The surface that our binder covered was mostly helical: a stretch of aromatic and aliphatic side chains, edged with charged groups and a short histidine-bearing loop. It belonged to a TetR family transcriptional regulator C-terminal domain-containing protein from an unclassified Streptomyces.

Here is the target: MWGGDRNEENPRAGRRFAPAYIAPVTAFDRLGNVYRRALYNQAHPEPIALYSVLLCEATSTNHPAHDYFAARYTRVLDTVAAQVRDFQEQGLFRSDLDPEAEAAWFTALWDGLQVHALYADSGAIPEQLLRGLDELVADSVPADRRVRALTASP

And here is the starting design, a 67-residue minibinder: MSLAEEMLDTIQNGDEEEFEKFKKELSSRDEALSKIFDIGLELRDKNGGKISLDDFLDVLFKFYFGE

The predicted pose of the binder on its target:
């Protein structure tokens, strides 16, 4: 007679339902964690507010965190630009993009959307991010493999 | 606005009783704040009882951008 509730972790606890679609693996695995993070951040505004207040206060050159945020901003831009170049080399992103310009655009979009979410109940933040990313995807990528397919619900 | 300063000060200067009281307060607001605090405590312990501002900011950055 089996005496116990196993109480094992549900292997799908963080994914209660079938994700309806998985984007092209390489593109989504590197930038797709940003989408998943945006979903998480909508549920956890306190850390986002904490970071956002510090980011804004540290624009003062007297702030003890000023140099930290300046250096981190540079590293984020370099990381995203490198990912854009990598996706271009794979034929996933359009070949006519300027990686540094796209990194600057994406970083601004991310920060702006996180702040908007603190003030507004506009729940379209992850979808707006995916729509923006989909504009970078090469025309040769089929519709069912594009980033925007991640928002299709069964 | 000083929640980040309060967290860092508590991590640096608090005792075990203060840690538990503060974690309860953080968790009542958002469980993720308590997780950030715990990571800060781990970093302090690994660094011989000290946490730098940069180390604390790294924890916040990782939560903001995902890691």

The binder met this surface chiefly through its fourth helix and the region leading into its third. Every structure and every effect on binding that you'll hear about was computed, not measured. Each round mutated the best design so far, which I'll call the parent sequence.

## Round 1: position 60

We began with leucine 60 to tryptophan, in the binder's fourth helix, where the leucine rested against the target's Leu50. The predicted verdict was reduced binding, so the parent stayed.

Tryptophan still reached Leu50, but contacts with the target's Pro47 and Val76 disappeared, as did a backbone hydrogen bond to its Tyr68. The big ring probably made it harder for its neighbours to settle.

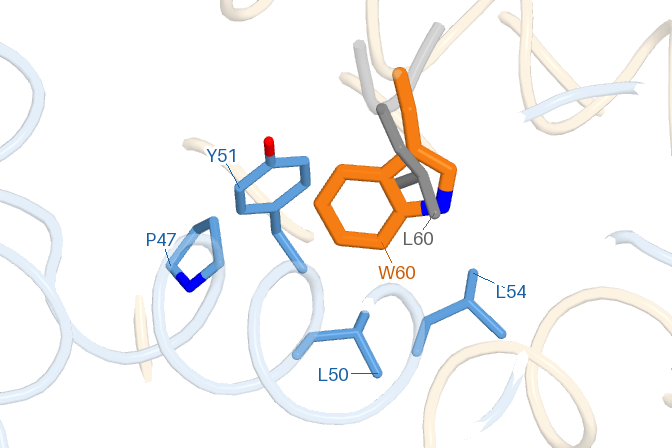
Leucine 60 to tryptophan near the target's Pro47, Leu50, Tyr51 and Leu54, with the old side chain gray, the new one orange and target residues blue. Here and below, any dashes link polar atoms that lie close in one sampled model; the discussion ignores those that don't recur across predictions.

## Round 2: position 32

Next came alanine 32 to glycine, in the third helix, where the alanine lay against the target's His44 and Pro47. The glycine variant was predicted to bind better and became the parent sequence.

Glycine only grazed those residues, but the binder's Asp30 gained a hydrogen bond to the backbone of the target's Glu46. Removing the methyl group may have let this corner sit more snugly.

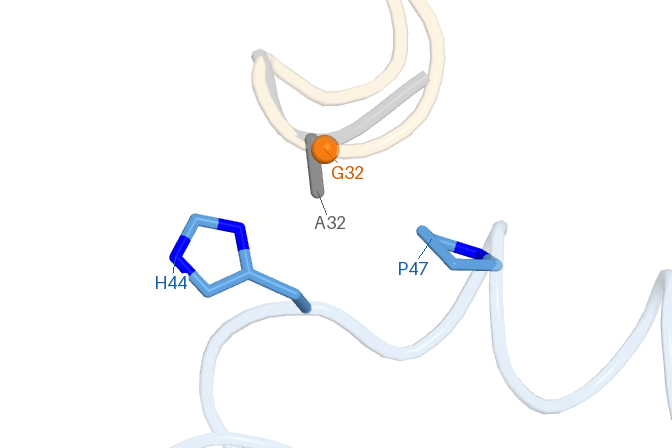
Alanine 32 to glycine beside the target's His44 and Pro47, with the old binder laid onto the new pose.

## Round 3: position 8

Leucine 8 to glutamine changed a first-helix residue that had no lasting contact with the target. The binder's modelled hold loosened sharply, and the mutation was dropped.

Glutamine made no steady contact either, yet the pose shifted. The binder's Phe61 traded the target's Val76 for Tyr68 and Phe69, and the binder's Tyr64 left the target's Trp110. Leu8 may have supported the binder's own core, a job that suits a polar amide poorly.

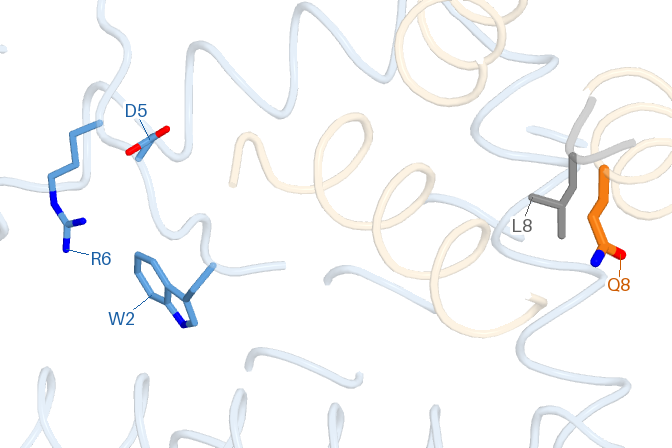
Leucine 8 to glutamine, shown with the target's Trp2, Asp5 and Arg6.

## Round 4: position 30

Aspartate 30 to threonine fell in the loop before the third helix. The aspartate hydrogen-bonded to the target's His44 and Glu46 backbone, and lay against both residues and Pro47. The prediction was a large regression from the parent, which we kept.

The variant could not be placed on the target with confidence. Threonine, branched and uncharged, presumably could not reproduce the carboxylate's hydrogen bonds.

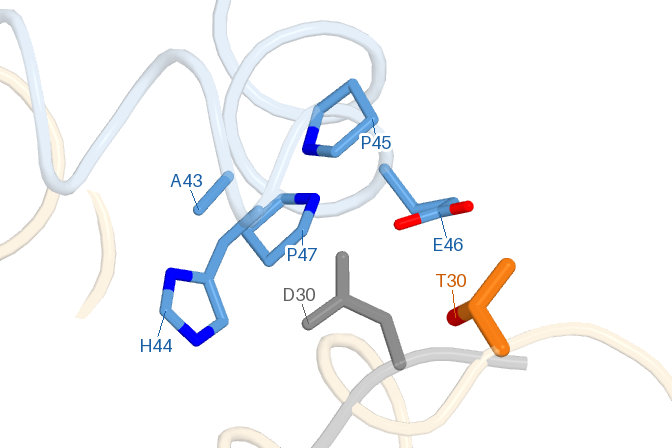
Aspartate 30 to threonine near the target's Ala43, His44, Pro45, Glu46 and Pro47.

## Round 5: positions 54 and 61

This round paired aspartate 54 to alanine with phenylalanine 61 to isoleucine, both in the fourth helix. Asp54 had touched the target's Tyr68, and Phe61 its Tyr51, Arg72 and Val76. The computed effect on binding was negative, and neither mutation was kept.

Alanine scarcely reached Tyr68, while isoleucine met Tyr51, Tyr68 and Arg72. The pose moved, and the binder's Asp30 lost its bond to the target's Glu46 backbone. Smaller side chains may have let the helix slip, but we couldn't separate their effects.

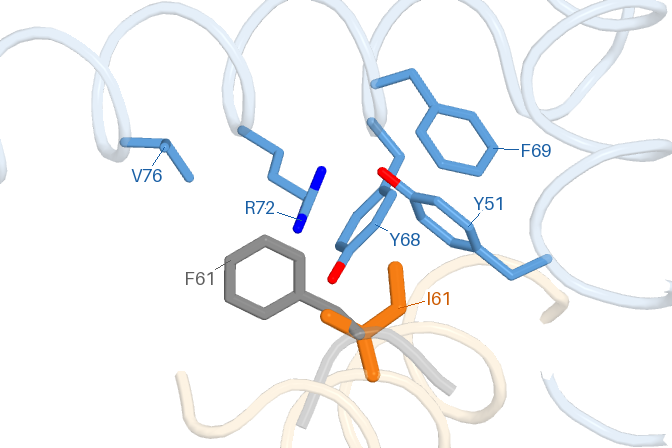
Phenylalanine 61 to isoleucine among the target's Tyr51, Tyr68, Phe69, Arg72 and Val76.

## Round 6: position 37

Phenylalanine 37 to tyrosine added a hydroxyl to a third-helix ring that had no regular partner on the target. The predicted verdict was essentially unchanged binding, and the parent stood.

Tyrosine found no partner either, so the hydroxyl apparently neither helped nor got in the way.

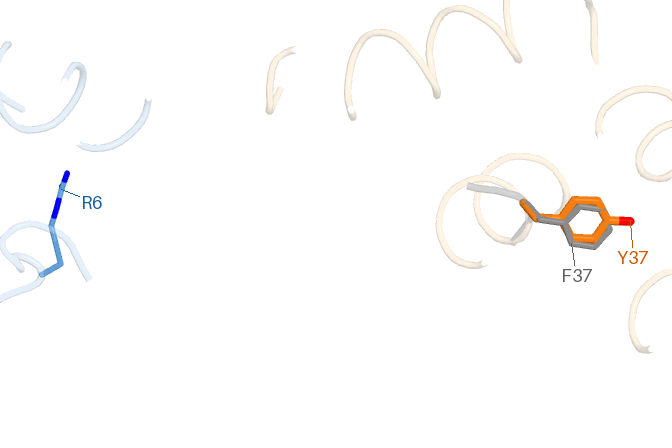
Phenylalanine 37 to tyrosine, shown with the target's Arg6.

## Round 7: position 67

Glutamate 67 to leucine altered the binder's C-terminal residue, which made no sustained contact with the target. The leucine variant was expected to bind better, and it took over as the parent sequence.

Leucine also stayed clear of the target. The mutation removed a negative charge, but the contacts didn't explain the gain.

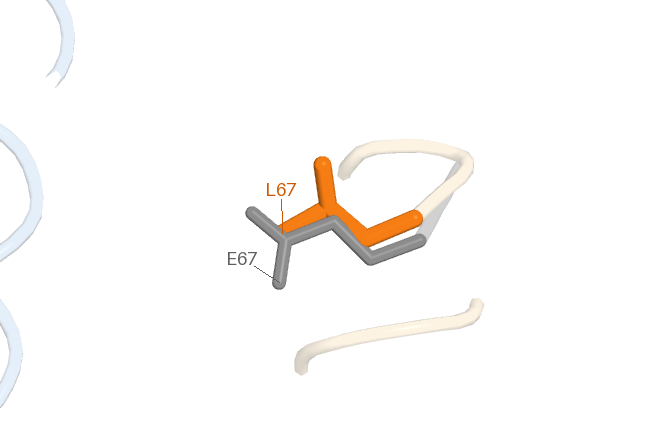
Glutamate 67 to leucine, with no target residue close enough to draw.

## Round 8: positions 2 and 61

Serine 2 to threonine came together with phenylalanine 61 to histidine. Ser2, near the N-terminus, had no steady target contact, while Phe61 sat against the target's Tyr51, Arg72 and Val76. The modelled hold was about the same, so the parent remained.

Thr2 stayed out of the interface. Histidine gave up Arg72 and Val76 but both packed against Tyr51 and hydrogen-bonded to it. A polar bond may have offset the lost packing, though the pairing left that uncertain.

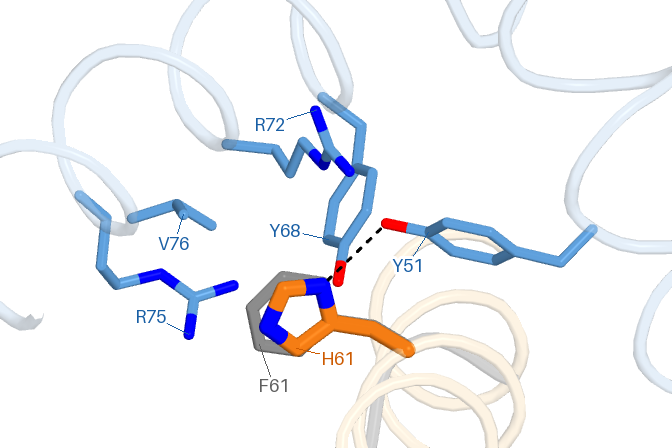
Phenylalanine 61 to histidine among the target's Tyr51, Tyr68, Arg72, Arg75 and Val76.

## Round 9: position 3

With leucine 3 to serine, we changed a first-helix residue that leaned on the target's Leu50. The prediction put this behind the parent, and it was discarded.

Serine hardly reached Leu50. The binder's Ala4 switched from the target's Leu54 to Leu50, and the binder's Phe63 lost the target's His44 and Ile48. A small polar side chain was probably poor cover for this hydrophobic patch.

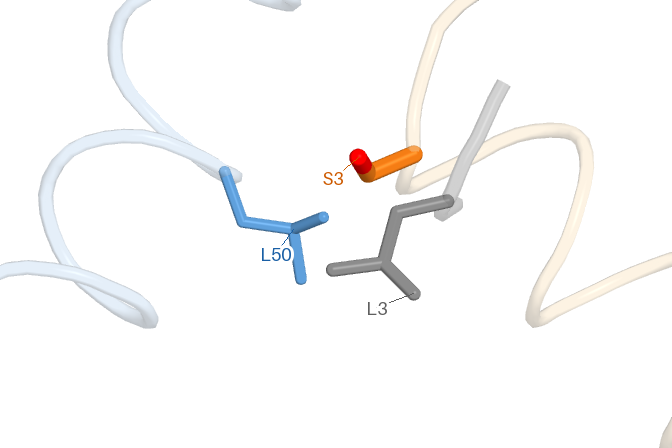
Leucine 3 to serine beside the target's Leu50.

## Round 10: position 54

Aspartate 54 to asparagine took the charge off a fourth-helix residue lying against the target's Tyr68. The computed effect on binding was neutral, and we retained the aspartate.

Asparagine made the same contact, which suggested that the charge mattered little here.

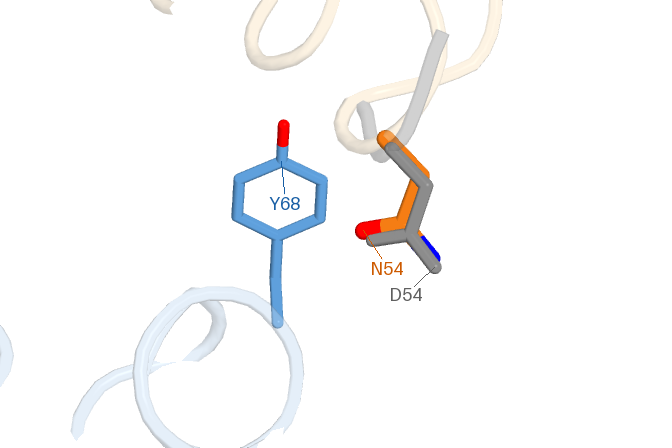
Aspartate 54 to asparagine beside the target's Tyr68.

## Round 11: position 53

Leucine 53 to valine shortened a fourth-helix side chain that rested on the target's Pro64 and Ala65. The predicted verdict was reduced binding, leaving the parent in place.

Valine kept neither contact, and the binder's Leu57 also came away from the target's Ala65 and Phe69. Leucine's extra reach seemed to help seat this end of the helix.

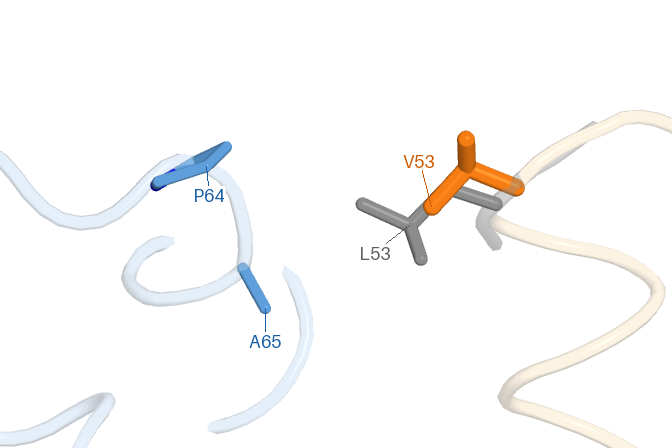
Leucine 53 to valine near the target's Pro64 and Ala65.

## Round 12: positions 39 and 61

Here isoleucine 39 to serine was combined with phenylalanine 61 to histidine. Ile39, in the third helix, had no lasting target contact, and Phe61 still lay against the target's Tyr51, Arg72 and Val76. The double variant was predicted to bind better, and both mutations entered the parent sequence.

Ser39 stayed off the target, while histidine again touched Tyr51 and hydrogen-bonded to it. Histidine had made that bond in round 8 without a predicted gain, so the bond alone didn't explain this result. Neither mutation was tried by itself, and the credit belonged to the pair.

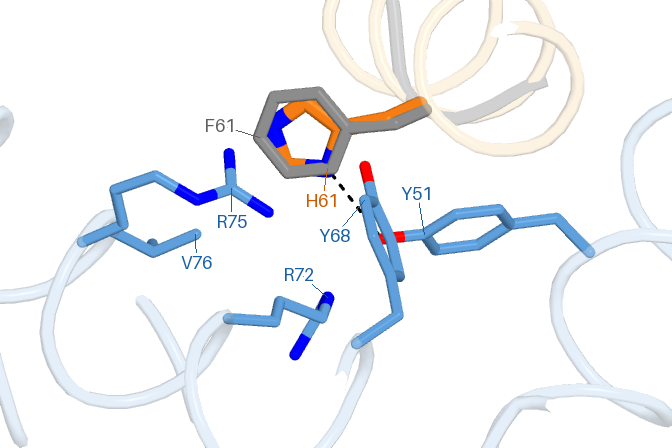
Phenylalanine 61 to histidine, with the target's Tyr51, Tyr68, Arg72, Arg75 and Val76 around it.

## Round 13: position 32

Glycine 32 to serine put a side chain back in the third helix, where the glycine now made a backbone hydrogen bond to the target's His44. The modelled hold loosened, and glycine stayed.

Serine pressed against His44 without that bond. The binder also lost the hydrogen bonds from its Asp30 to the target's Glu46 backbone and from its Lys35 to the target's Tyr40. With alanine and serine both trailing glycine, even a small side chain appeared to crowd this corner.

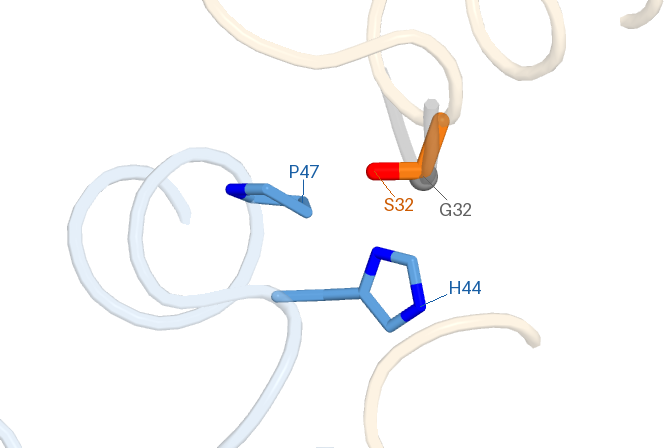
Glycine 32 to serine beside the target's His44 and Pro47.

## Round 14: position 57

Leucine 57 to lysine changed a fourth-helix residue nestled against the target's Ala65, Tyr68 and Phe69. Compared with the parent, the prediction was a large step back, and lysine was rejected.

It kept those contacts and even added a backbone hydrogen bond to Tyr68, although the binder's Leu53 lost the target's Pro64. The likely cost was holding a charge in a hydrophobic site.

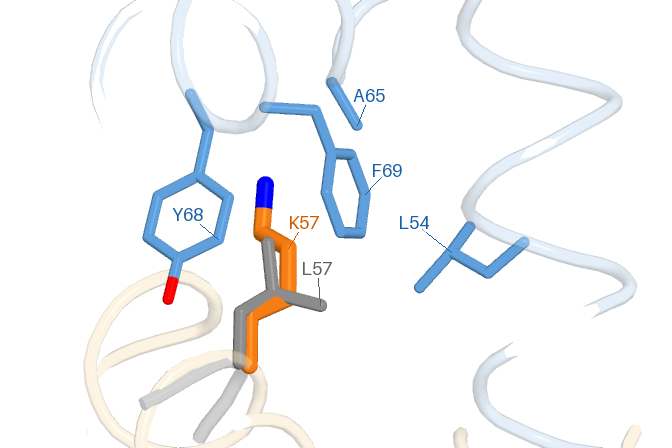
Leucine 57 to lysine among the target's Leu54, Ala65, Tyr68 and Phe69.

## Round 15: position 36

Isoleucine 36 to methionine concerned a third-helix residue that sat on the target's Pro47. The computed effect on binding was negative, so isoleucine remained.

Methionine reached both Pro47 and the target's Leu50. However, the binder's Lys35 lost its bond to the target's Tyr40, and the binder's Phe63 came off Tyr40 and Pro47. The longer chain may have won its new contact by displacing its neighbours.

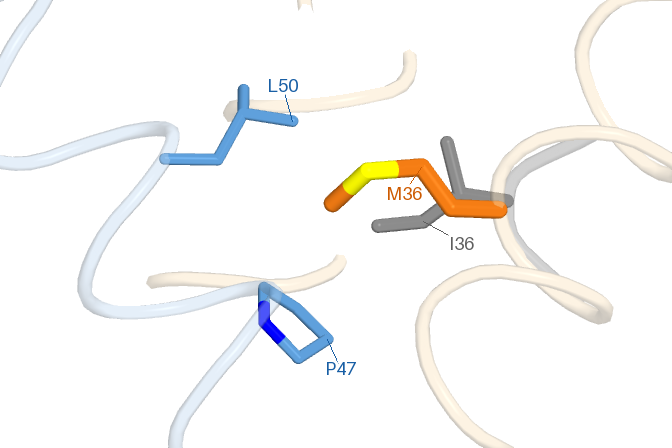
Isoleucine 36 to methionine near the target's Pro47 and Leu50.

## Round 16: positions 15 and 43

Aspartate 15 to serine, in a loop, accompanied leucine 43 to valine, in the third helix. Neither original residue had a steady target contact. The predicted verdict was reduced binding, and both mutations were set aside.

The replacements stayed off the target too, so contacts offered no explanation. Either might have unsettled the binder's own fold.

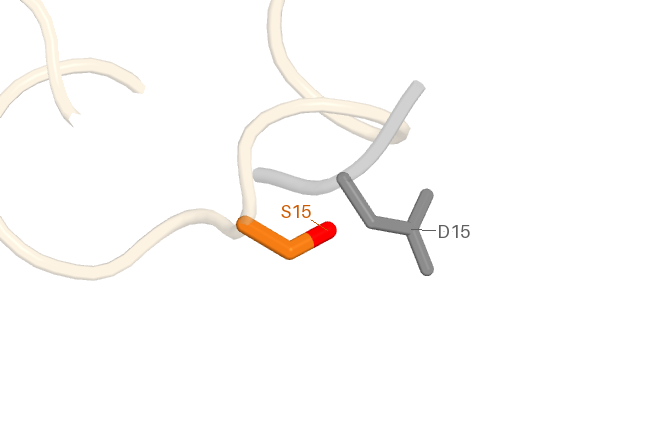
Aspartate 15 to serine, with the old binder laid onto the new pose and no target residue near enough to draw.

## Round 17: position 60

Leucine 60 to arginine returned us to the fourth-helix residue resting on the target's Leu50. The arginine variant was predicted to bind far worse, and the parent sequence stood.

No reliable pose emerged. Together with the tryptophan result, this suggested a snug hydrophobic site that tolerated extra bulk poorly and a long, charged side chain even less.

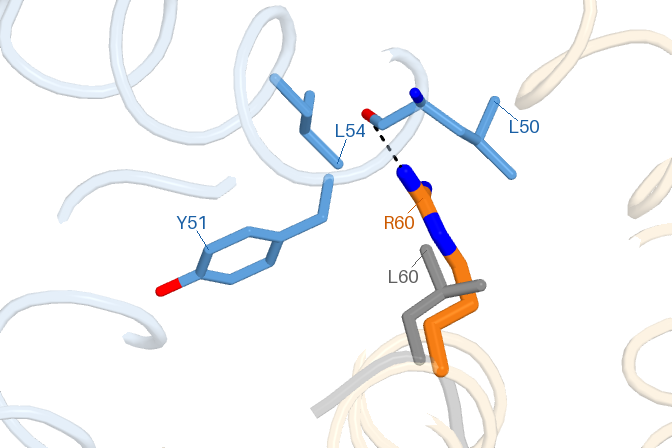
Leucine 60 to arginine near the target's Leu50, Tyr51 and Leu54.

## What the target asked for

The best design carried alanine 32 to glycine, isoleucine 39 to serine, phenylalanine 61 to histidine and glutamate 67 to leucine. It had a confidently modelled interface and was predicted to bind far better than the start.

Here is its sequence: MSLAEEMLDTIQNGDEEEFEKFKKELSSRDEGLSKIFDSGLELRDKNGGKISLDDFLDVLHKFYFGL

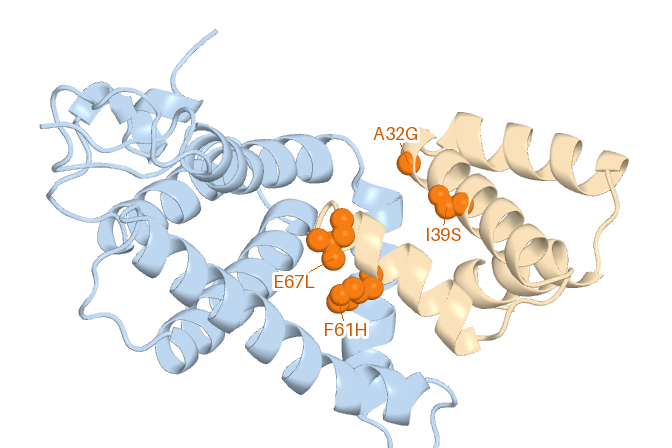
The whole final complex, with the target pale blue, the binder pale orange and the side chains that differ from the start as orange spheres.

So what did the predictions favor? Around the target's His44, Glu46 and Pro47, they favored a close approach, with aspartate at binder position 30 for hydrogen bonds, glycine at 32 for room and isoleucine at 36 for packing. The binder's Arg29 added a salt bridge to Glu46.

Along the fourth helix, they favored leucines at 53, 57 and 60, covering the target's Pro64, Ala65, Tyr68, Phe69 and Leu50. Position 61 accepted either phenylalanine or histidine against the target's Tyr51, and 54 either aspartate or asparagine. The binder's Phe63, Tyr64 and Phe65 spread across the target's Ile48, Trp110 and their neighbours, with Tyr64 hydrogen-bonding to the target's Asn41 and Asp111. Those aromatics were never mutated, so their importance was inferred from contacts alone.

The predictions argued against a positive charge at binder positions 57 or 60, extra bulk at 32 or 60, a longer chain at 36 and a shorter one at 53. They also disfavored polar replacements for the binder's Leu3 and Leu8, even though Leu8 made no steady contact with the target.